Engineer: The target is a nucleotidyltransferase family protein from Sessilibacter corallicola, with the sequence MSSSSASADLTNSCLVNPDIANLVARKLPEVRDLCIRFRVQELYLFGSAVDGRFSNETSDVDFLVDFGCLEPLLLDEYWLKLWLALQSVYARPVDLVLKKNATDPGFKRYLELYKVSVFNHSEAG

The starting minibinder is QSERARIVRKYKRIFHDAIRRQFSEDEARELMREVDEAFDYIREIVKDPETLEAILAKGREFLEYPSIPKQMRYLLIYLVRLALAAQ

Backbone model:
Amino acid sequence: MSSSSASADLTNSCLVNPDIANLVARKLPEVRDLCIRFRVQELYLFGSAVDGRFSNETSDVDFLVDFGCLEPLLLDEYWLKLWLALQSVYARPVDLVLKKNATDPGFKRYLELYKVSVFNHSEAG
Amino acid sequence: QSERARIVRKYKRIFHDAIRRQFSEDEARELMREVDEAFDYIREIVKDPETLEAILAKGREFLEYPSIPKQMRYLLIYLVRLALAAQ
């Protein structure tokens, strides 16, 4: 059972910005520990780091998160803690988008085309 | 009652100290006022001292995150939601 497929996905994507890919990859062990701590089911990278756009980017890192079926107050707590922790890990602003709130059809199609998995609970254990 | 007032004063001080470490006097004053208002509101709706302290202690857990002073409003909203759910 492979434990490293998220890192391989980042390095194999021809659309991933090399500077951002290196930044994300360096911190993946910390990110995985956070995902386990806060019961994340899936975490994806999206945005200018992976979609091939020329950088007007302000160095924000964009994540899509799915917590699965958590009790609503616990979800709020874990989302907030994860968001704060990721901003510390990357020393920059982070957008942390809940998958259940990503309801716009155009945005959902964008995510399916460009998102890159960085954590999946089923693969981690 | 005086036990709940003492609990609120304790946690206001804890939060004020955390805010002062991160901000100038002027910026810290506004955030401390917002903390005070939220904690006073939580005290109004949570009458049990043990429950009140549990909610404010949960808030203290967030003070270990370096970015929390800039994001204090999100924490205060979350704590109010905990207080309302404790009804």

Analyst: Every structure and binding outcome here comes from computation, and nothing has been measured.

Engineer: The first trial mutates the binder from F to Y at position 62 and I to T at position 68. Is that favourable or unfavourable for binding?

Analyst: Strongly unfavourable, as predicted against the starting design. F62, in helix 3, packs against target L80 and K81, while I68, in a loop, rests on target L84. The variant has no reliable pose. Both mutations add a hydroxyl, which may be costly to bury against leucines.

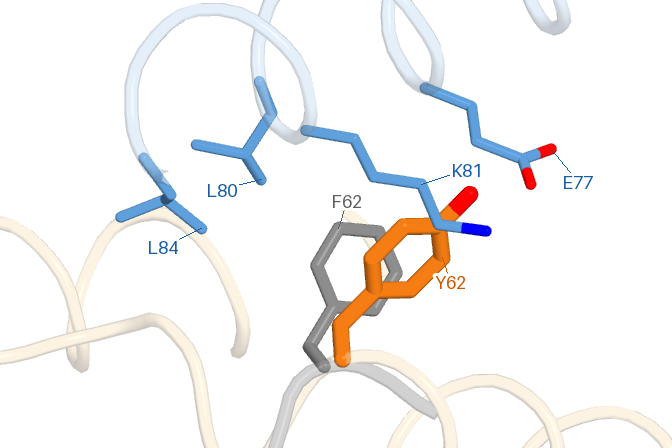
F to Y at position 62, overlaid on the earlier pose, with the old side chain gray, the new one orange, and target E77, L80, K81 and L84 blue. The close-ups each come from a single predicted structure, whose polar contacts are dashed; the text follows the consensus of the predictions, so the two can differ.

Engineer: What's the likely effect of K to L at position 58 with S to G at position 67?

Analyst: Likely a large loss in binding, with no dependable placement on the target. K58, in helix 3, forms a salt bridge with target E77 that leucine cannot make. S67 only grazes the target, but glycine could loosen its loop. The starting design remains the running best.

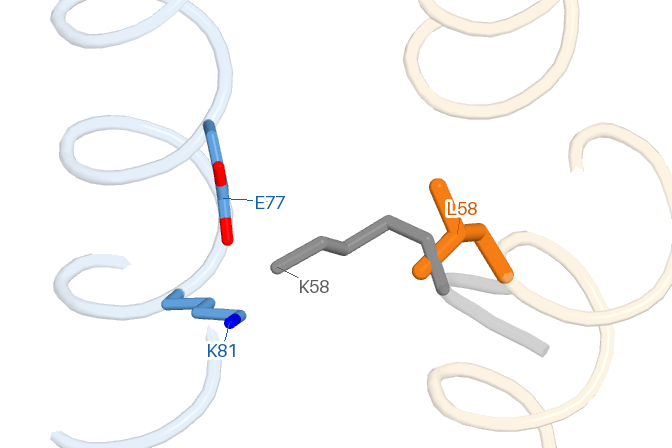
K to L at position 58, with target E77 and K81.

Engineer: Would Q to S at position 1, R to L at position 43 and Y to F at position 78 impair recognition of the target?

Analyst: Yes, predicted recognition is impaired, and the pose becomes uncertain. Binder Q1 and R43 have no steady target contacts. Y78, in helix 4, packs on target D76 and E77 and hydrogen-bonds to E77. Phenylalanine lacks the hydroxyl, but its effect isn't separated from the other mutations.

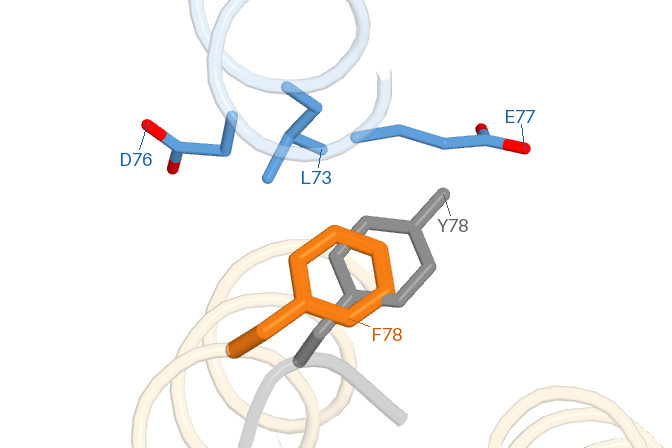
Y to F at position 78, with target L73, D76 and E77.

Engineer: Do S to G at position 67, Y to H at position 74 and R to F at position 81 make a better or a worse binder?

Analyst: A much worse one in the model, without a settled pose. On helix 4, Y74 lies against target W83, and R81 packs on target L73 and salt-bridges to D76. Histidine offers a smaller, more polar ring, and phenylalanine cannot pair with an acid; either could contribute.

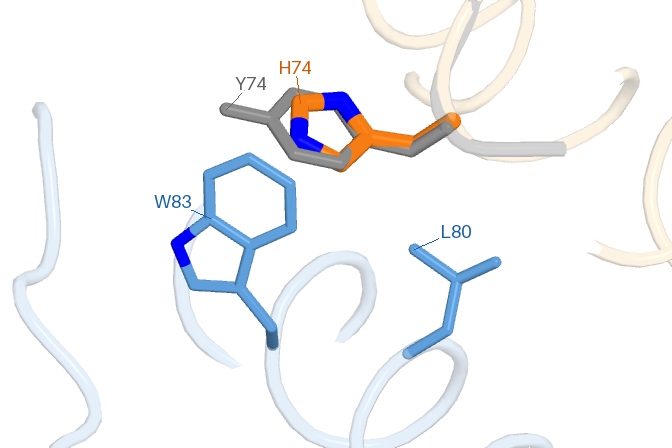
Y to H at position 74, overlaid on the earlier pose, with target L80 and W83.

Engineer: Is it favourable to combine K to R at position 58, E to R at position 61 and F to V at position 62?

Analyst: It is predicted to be very unfavourable, and no convincing complex emerges. Position 58 stays positive, but binder E61 salt-bridges to target K81, which arginine would probably repel. Valine also offers far less surface than the F62 ring to cover target L80.

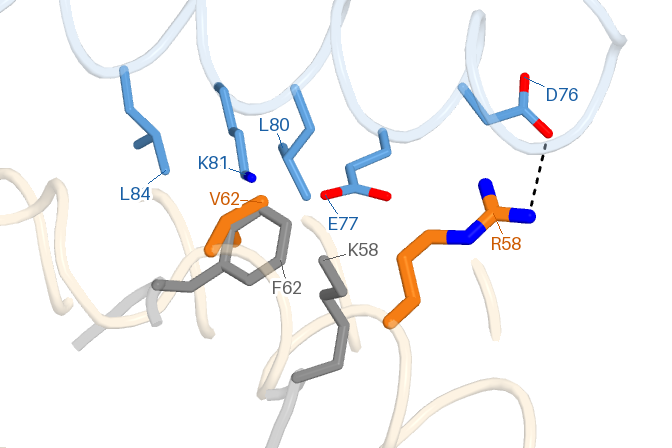
F to V at position 62 and K to R at position 58, with target D76, E77, L80, K81 and L84.

Engineer: What should we expect from K to W at position 58, F to M at position 62 and R to V at position 81?

Analyst: Likely a large loss in binding. The charges that pair with target E77 and D76 disappear, and a flexible chain replaces the flat F62 ring. With the pose unresolved, I can't divide the loss among them.

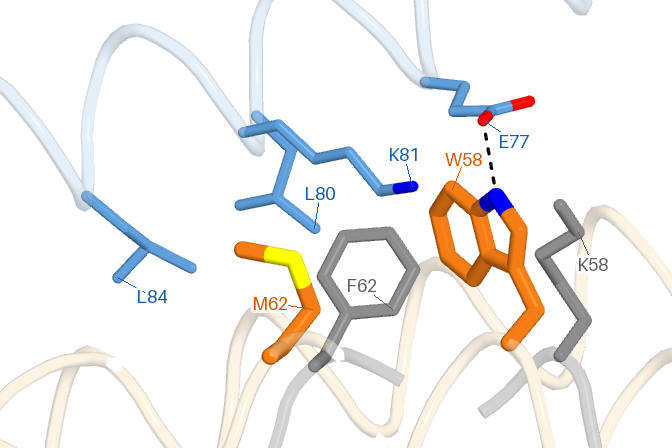
F to M at position 62 and K to W at position 58, with target E77, L80, K81 and L84.

Engineer: Suppose I say that S to A at position 67, Q to K at position 71 and L to R at position 75 impair recognition. True?

Analyst: True, predicted recognition falls sharply, and the binder has no clear placement. On helix 4, Q71 packs against target W83 and L84, and L75 brushes target L80. Putting positive charges beside this hydrophobic patch is plausibly the trouble.

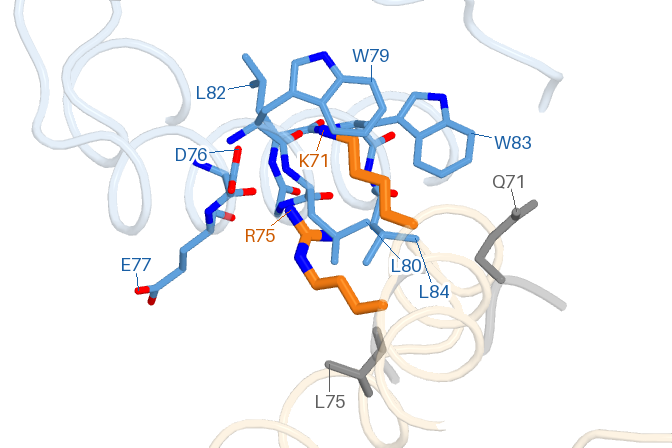
Q to K at position 71 and L to R at position 75, overlaid on the earlier pose, with target residues including L80, W83 and L84.

Engineer: Is the binder better or worse with Q to I at position 71 and R to A at position 81?

Analyst: Better, by prediction, and both mutations enter the running best. I71 meets target W83 and L84 as glutamine did, but its hydrocarbon side chain probably suits them better. Binder A81 gives up the bridge to target D76 and only skims L73. Elsewhere, binder F62 gains packing on target E77 and L84, and binder K70 on target W83.

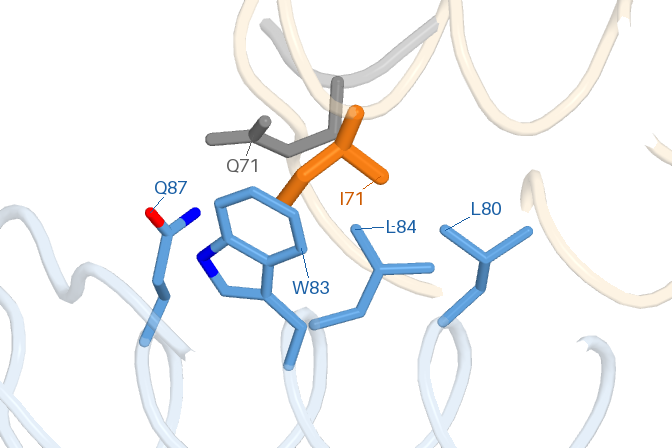
Q to I at position 71, the old binder overlaid on the new pose, with target L80, W83, L84 and Q87.

Engineer: On that new running best, are K to L at position 58, Y to R at position 78 and A to V at position 81 favourable?

Analyst: They are computed to be strongly unfavourable, leaving no trustworthy pose. Binder Y78 now spreads across target L73, D76, E77 and L80. Arginine might complement the acids but would probably cover the leucines poorly, and leucine at 58 forfeits the bridge to target E77.

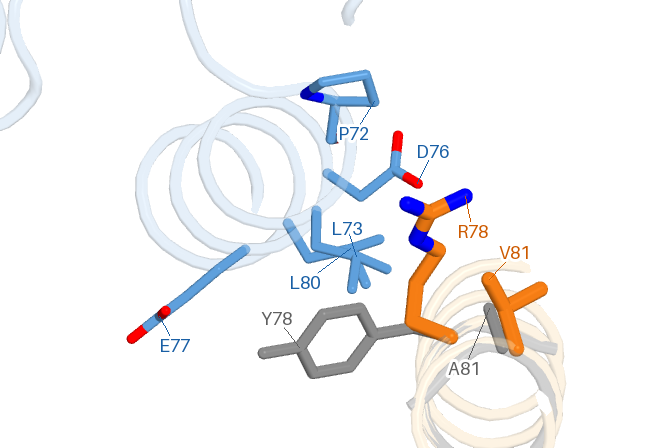
Y to R at position 78 and A to V at position 81, overlaid on the earlier pose, with target P72, L73, D76, E77 and L80.

Engineer: What's the likely effect of K to A at position 58, L to V at position 75 and A to P at position 85?

Analyst: Likely a steep drop in binding, with the pose left undetermined. Alanine cannot replace K58's packing and charge pairing with target E77. Binder L75 and A85 make only glancing contacts, but valine and especially proline are poor helix formers and could disturb helix 4.

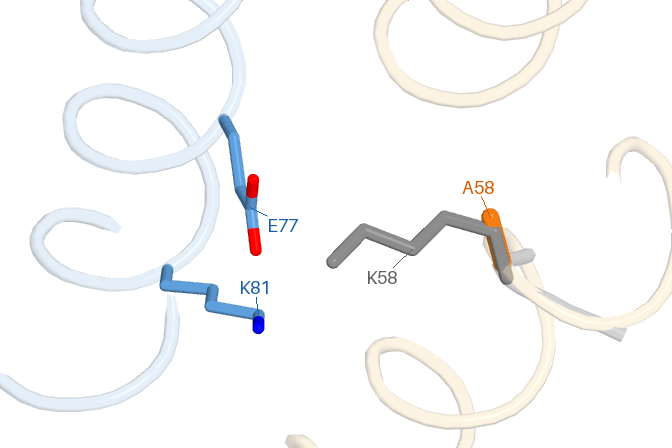
K to A at position 58, overlaid on the earlier pose, with target E77 and K81.

Engineer: Would E to L at position 61 and P to S at position 66 impair recognition?

Analyst: Yes, severely in the prediction, which finds no firm pose. Leucine removes a like-charge pairing with target E77, but also the salt bridge to target K81. Binder P66 lightly touches target L84 and Q87, and its rigidity may help shape the loop.

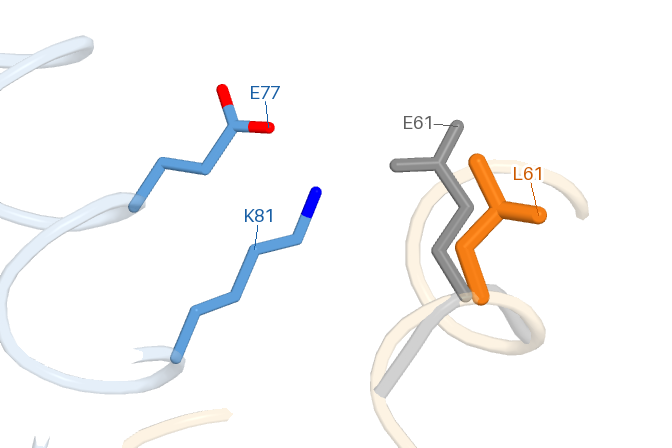
E to L at position 61, overlaid on the earlier pose, with target E77 and K81.

Engineer: Do F to M at position 62 and Y to F at position 78 give a better or a worse binder?

Analyst: A far worse predicted binder, whose position on the target is unclear. F62 spans target E77, L80, K81 and L84, and methionine may not fill that space as a ring does. Position 78 keeps its ring, so the mutation there is chemically milder.

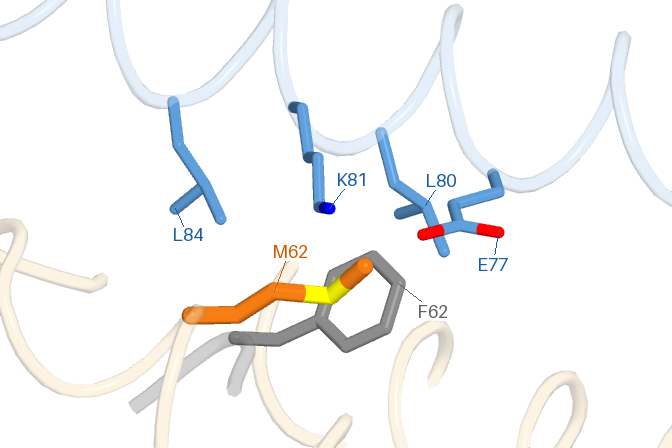
F to M at position 62, with target E77, L80, K81 and L84.

Engineer: And is F to M at position 62 with I to L at position 68 favourable or unfavourable?

Analyst: Very unfavourable in the model, again with no secure pose. Binder I68 only brushes target W83 and Q87 in the running best, and leucine is a conservative substitute. The repeated losses with M62 suggest that the ring matters, though that mutation never appears alone.

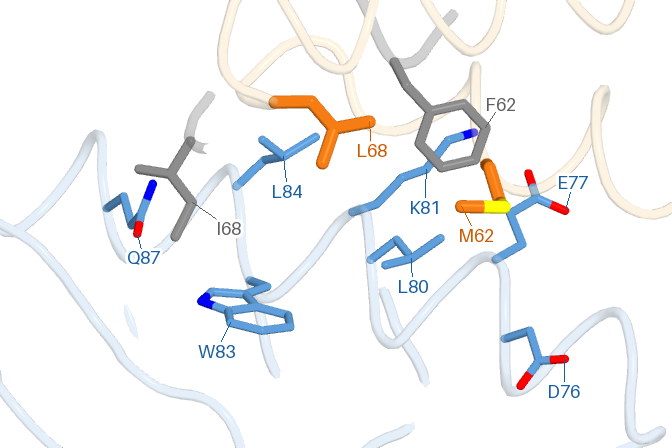
F to M at position 62 and I to L at position 68, overlaid on the earlier pose, with target residues including L80, W83, L84 and Q87.

Engineer: What's expected from Y to Q at position 65 and I to Q at position 71?

Analyst: Likely a large loss in binding, with no credible pose. Binder Y65 reaches from the loop onto target L84, A85 and S88, while I71 covers target W83 and L84. Polar amides in both places probably cover that leucine less well.

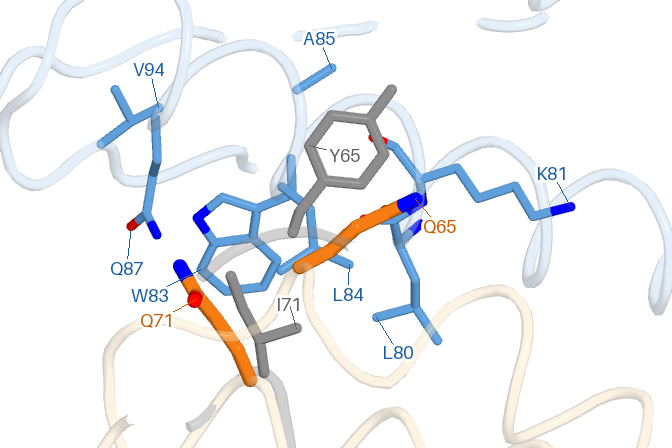
I to Q at position 71 and Y to Q at position 65, overlaid on the earlier pose, with target residues including W83, L84 and A85.

Engineer: Is it true that Y to V at position 65, A to I at position 81 and A to M at position 85 impair recognition?

Analyst: True, modelled recognition suffers greatly, and the pose is unreliable. Valine is hydrophobic but may be too short to match Y65's reach over target L84 and A85. The other mutations add bulk where the binder's alanines just graze target L73, and could crowd it.

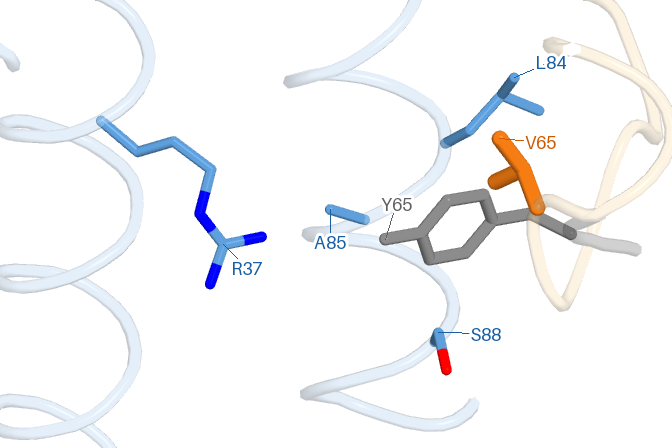
Y to V at position 65, overlaid on the earlier pose, with target R37, L84, A85 and S88.

Engineer: Is the binder better or worse with K to R at position 58, S to R at position 67 and I to L at position 71?

Analyst: Much worse, as computed, with no well-defined complex. The charge facing target E77 and the hydrophobicity facing W83 are both preserved, so the old contacts don't readily explain it. Side-chain shape may matter, or binder R67 may sit badly beside target L84.

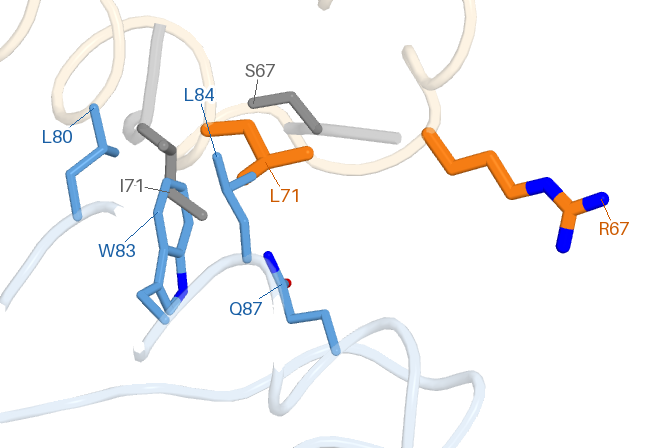
I to L at position 71 and S to R at position 67, with target L80, W83, L84 and Q87.

Engineer: Are S to M at position 67, Y to F at position 78 and A to R at position 81 favourable or unfavourable?

Analyst: Favourable in the prediction, and all three join the running best. M67 packs on target L84, which serine only grazed, and binder R81 restores the salt bridge to target D76. F78 keeps target L73, D76 and E77, though not L80. Earlier variants with F78 lost ground, so the gain may come from its partners, but none is isolated.

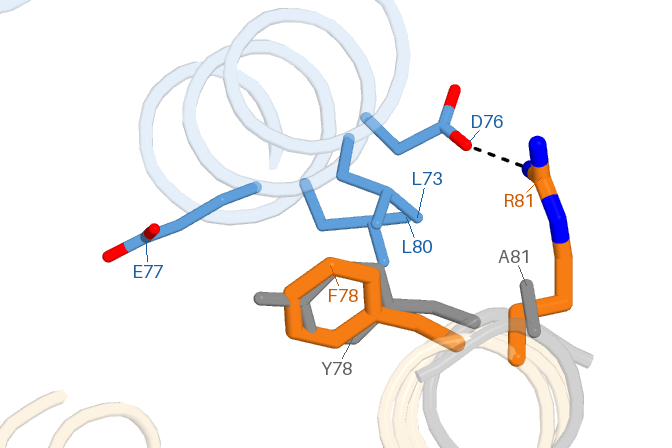
Y to F at position 78 and A to R at position 81, with target L73, D76, E77 and L80.

Engineer: What's the likely effect of P to Y at position 66 and I to W at position 71?

Analyst: Likely a large loss in binding. W71 keeps target W83 and L84, and adds packing on L80 and a hydrogen bond to its backbone. Y66, like proline, hardly touches the target. However, binder F62 loses its packing on target E77, and I68 on target Q87. The bulky tryptophan may shift the fit, or the loop may need its proline.

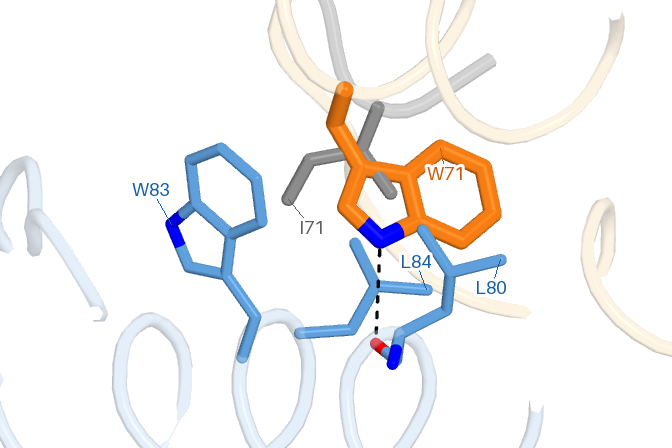
I to W at position 71, with target L80, W83 and L84.

Engineer: Which design is best overall?

Analyst: The one carrying S to M at position 67, Q to I at position 71 and Y to F at position 78. It is predicted to bind far better than the start, with a confidently modelled interface. Its sequence is QSERARIVRKYKRIFHDAIRRQFSEDEARELMREVDEAFDYIREIVKDPETLEAILAKGREFLEYPMIPKIMRYLLIFLVRLALAAQ

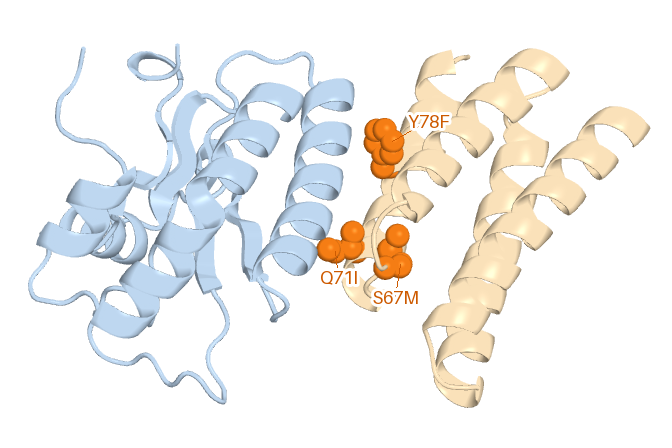
The final complex, with the target pale blue, the binder pale orange, and side chains that differ from the start as orange spheres.

Engineer: So what does this target want from a binder?

Analyst: The predictions favour hydrophobic cover over the target's helical face at L80, W83 and L84. The binder supplies it with aromatic rings at 62, 65 and 74, isoleucines at 68 and 71, and methionine at 67. A ring at 78, together with L82, covers target L73.

They also favour complementary charges alongside: binder K58 for target E77, and binder E61 for target K81. Binder R81 pairs with target D76, though alanine there also appears in an improved design.

Since mutations come in groups, the cautions are inferences. The predictions argue against losing those rings or the charges at 58 and 61, putting charge against the hydrophobic patch, oversizing position 71, placing larger hydrophobic residues at binder position 81, and introducing proline into helix 4.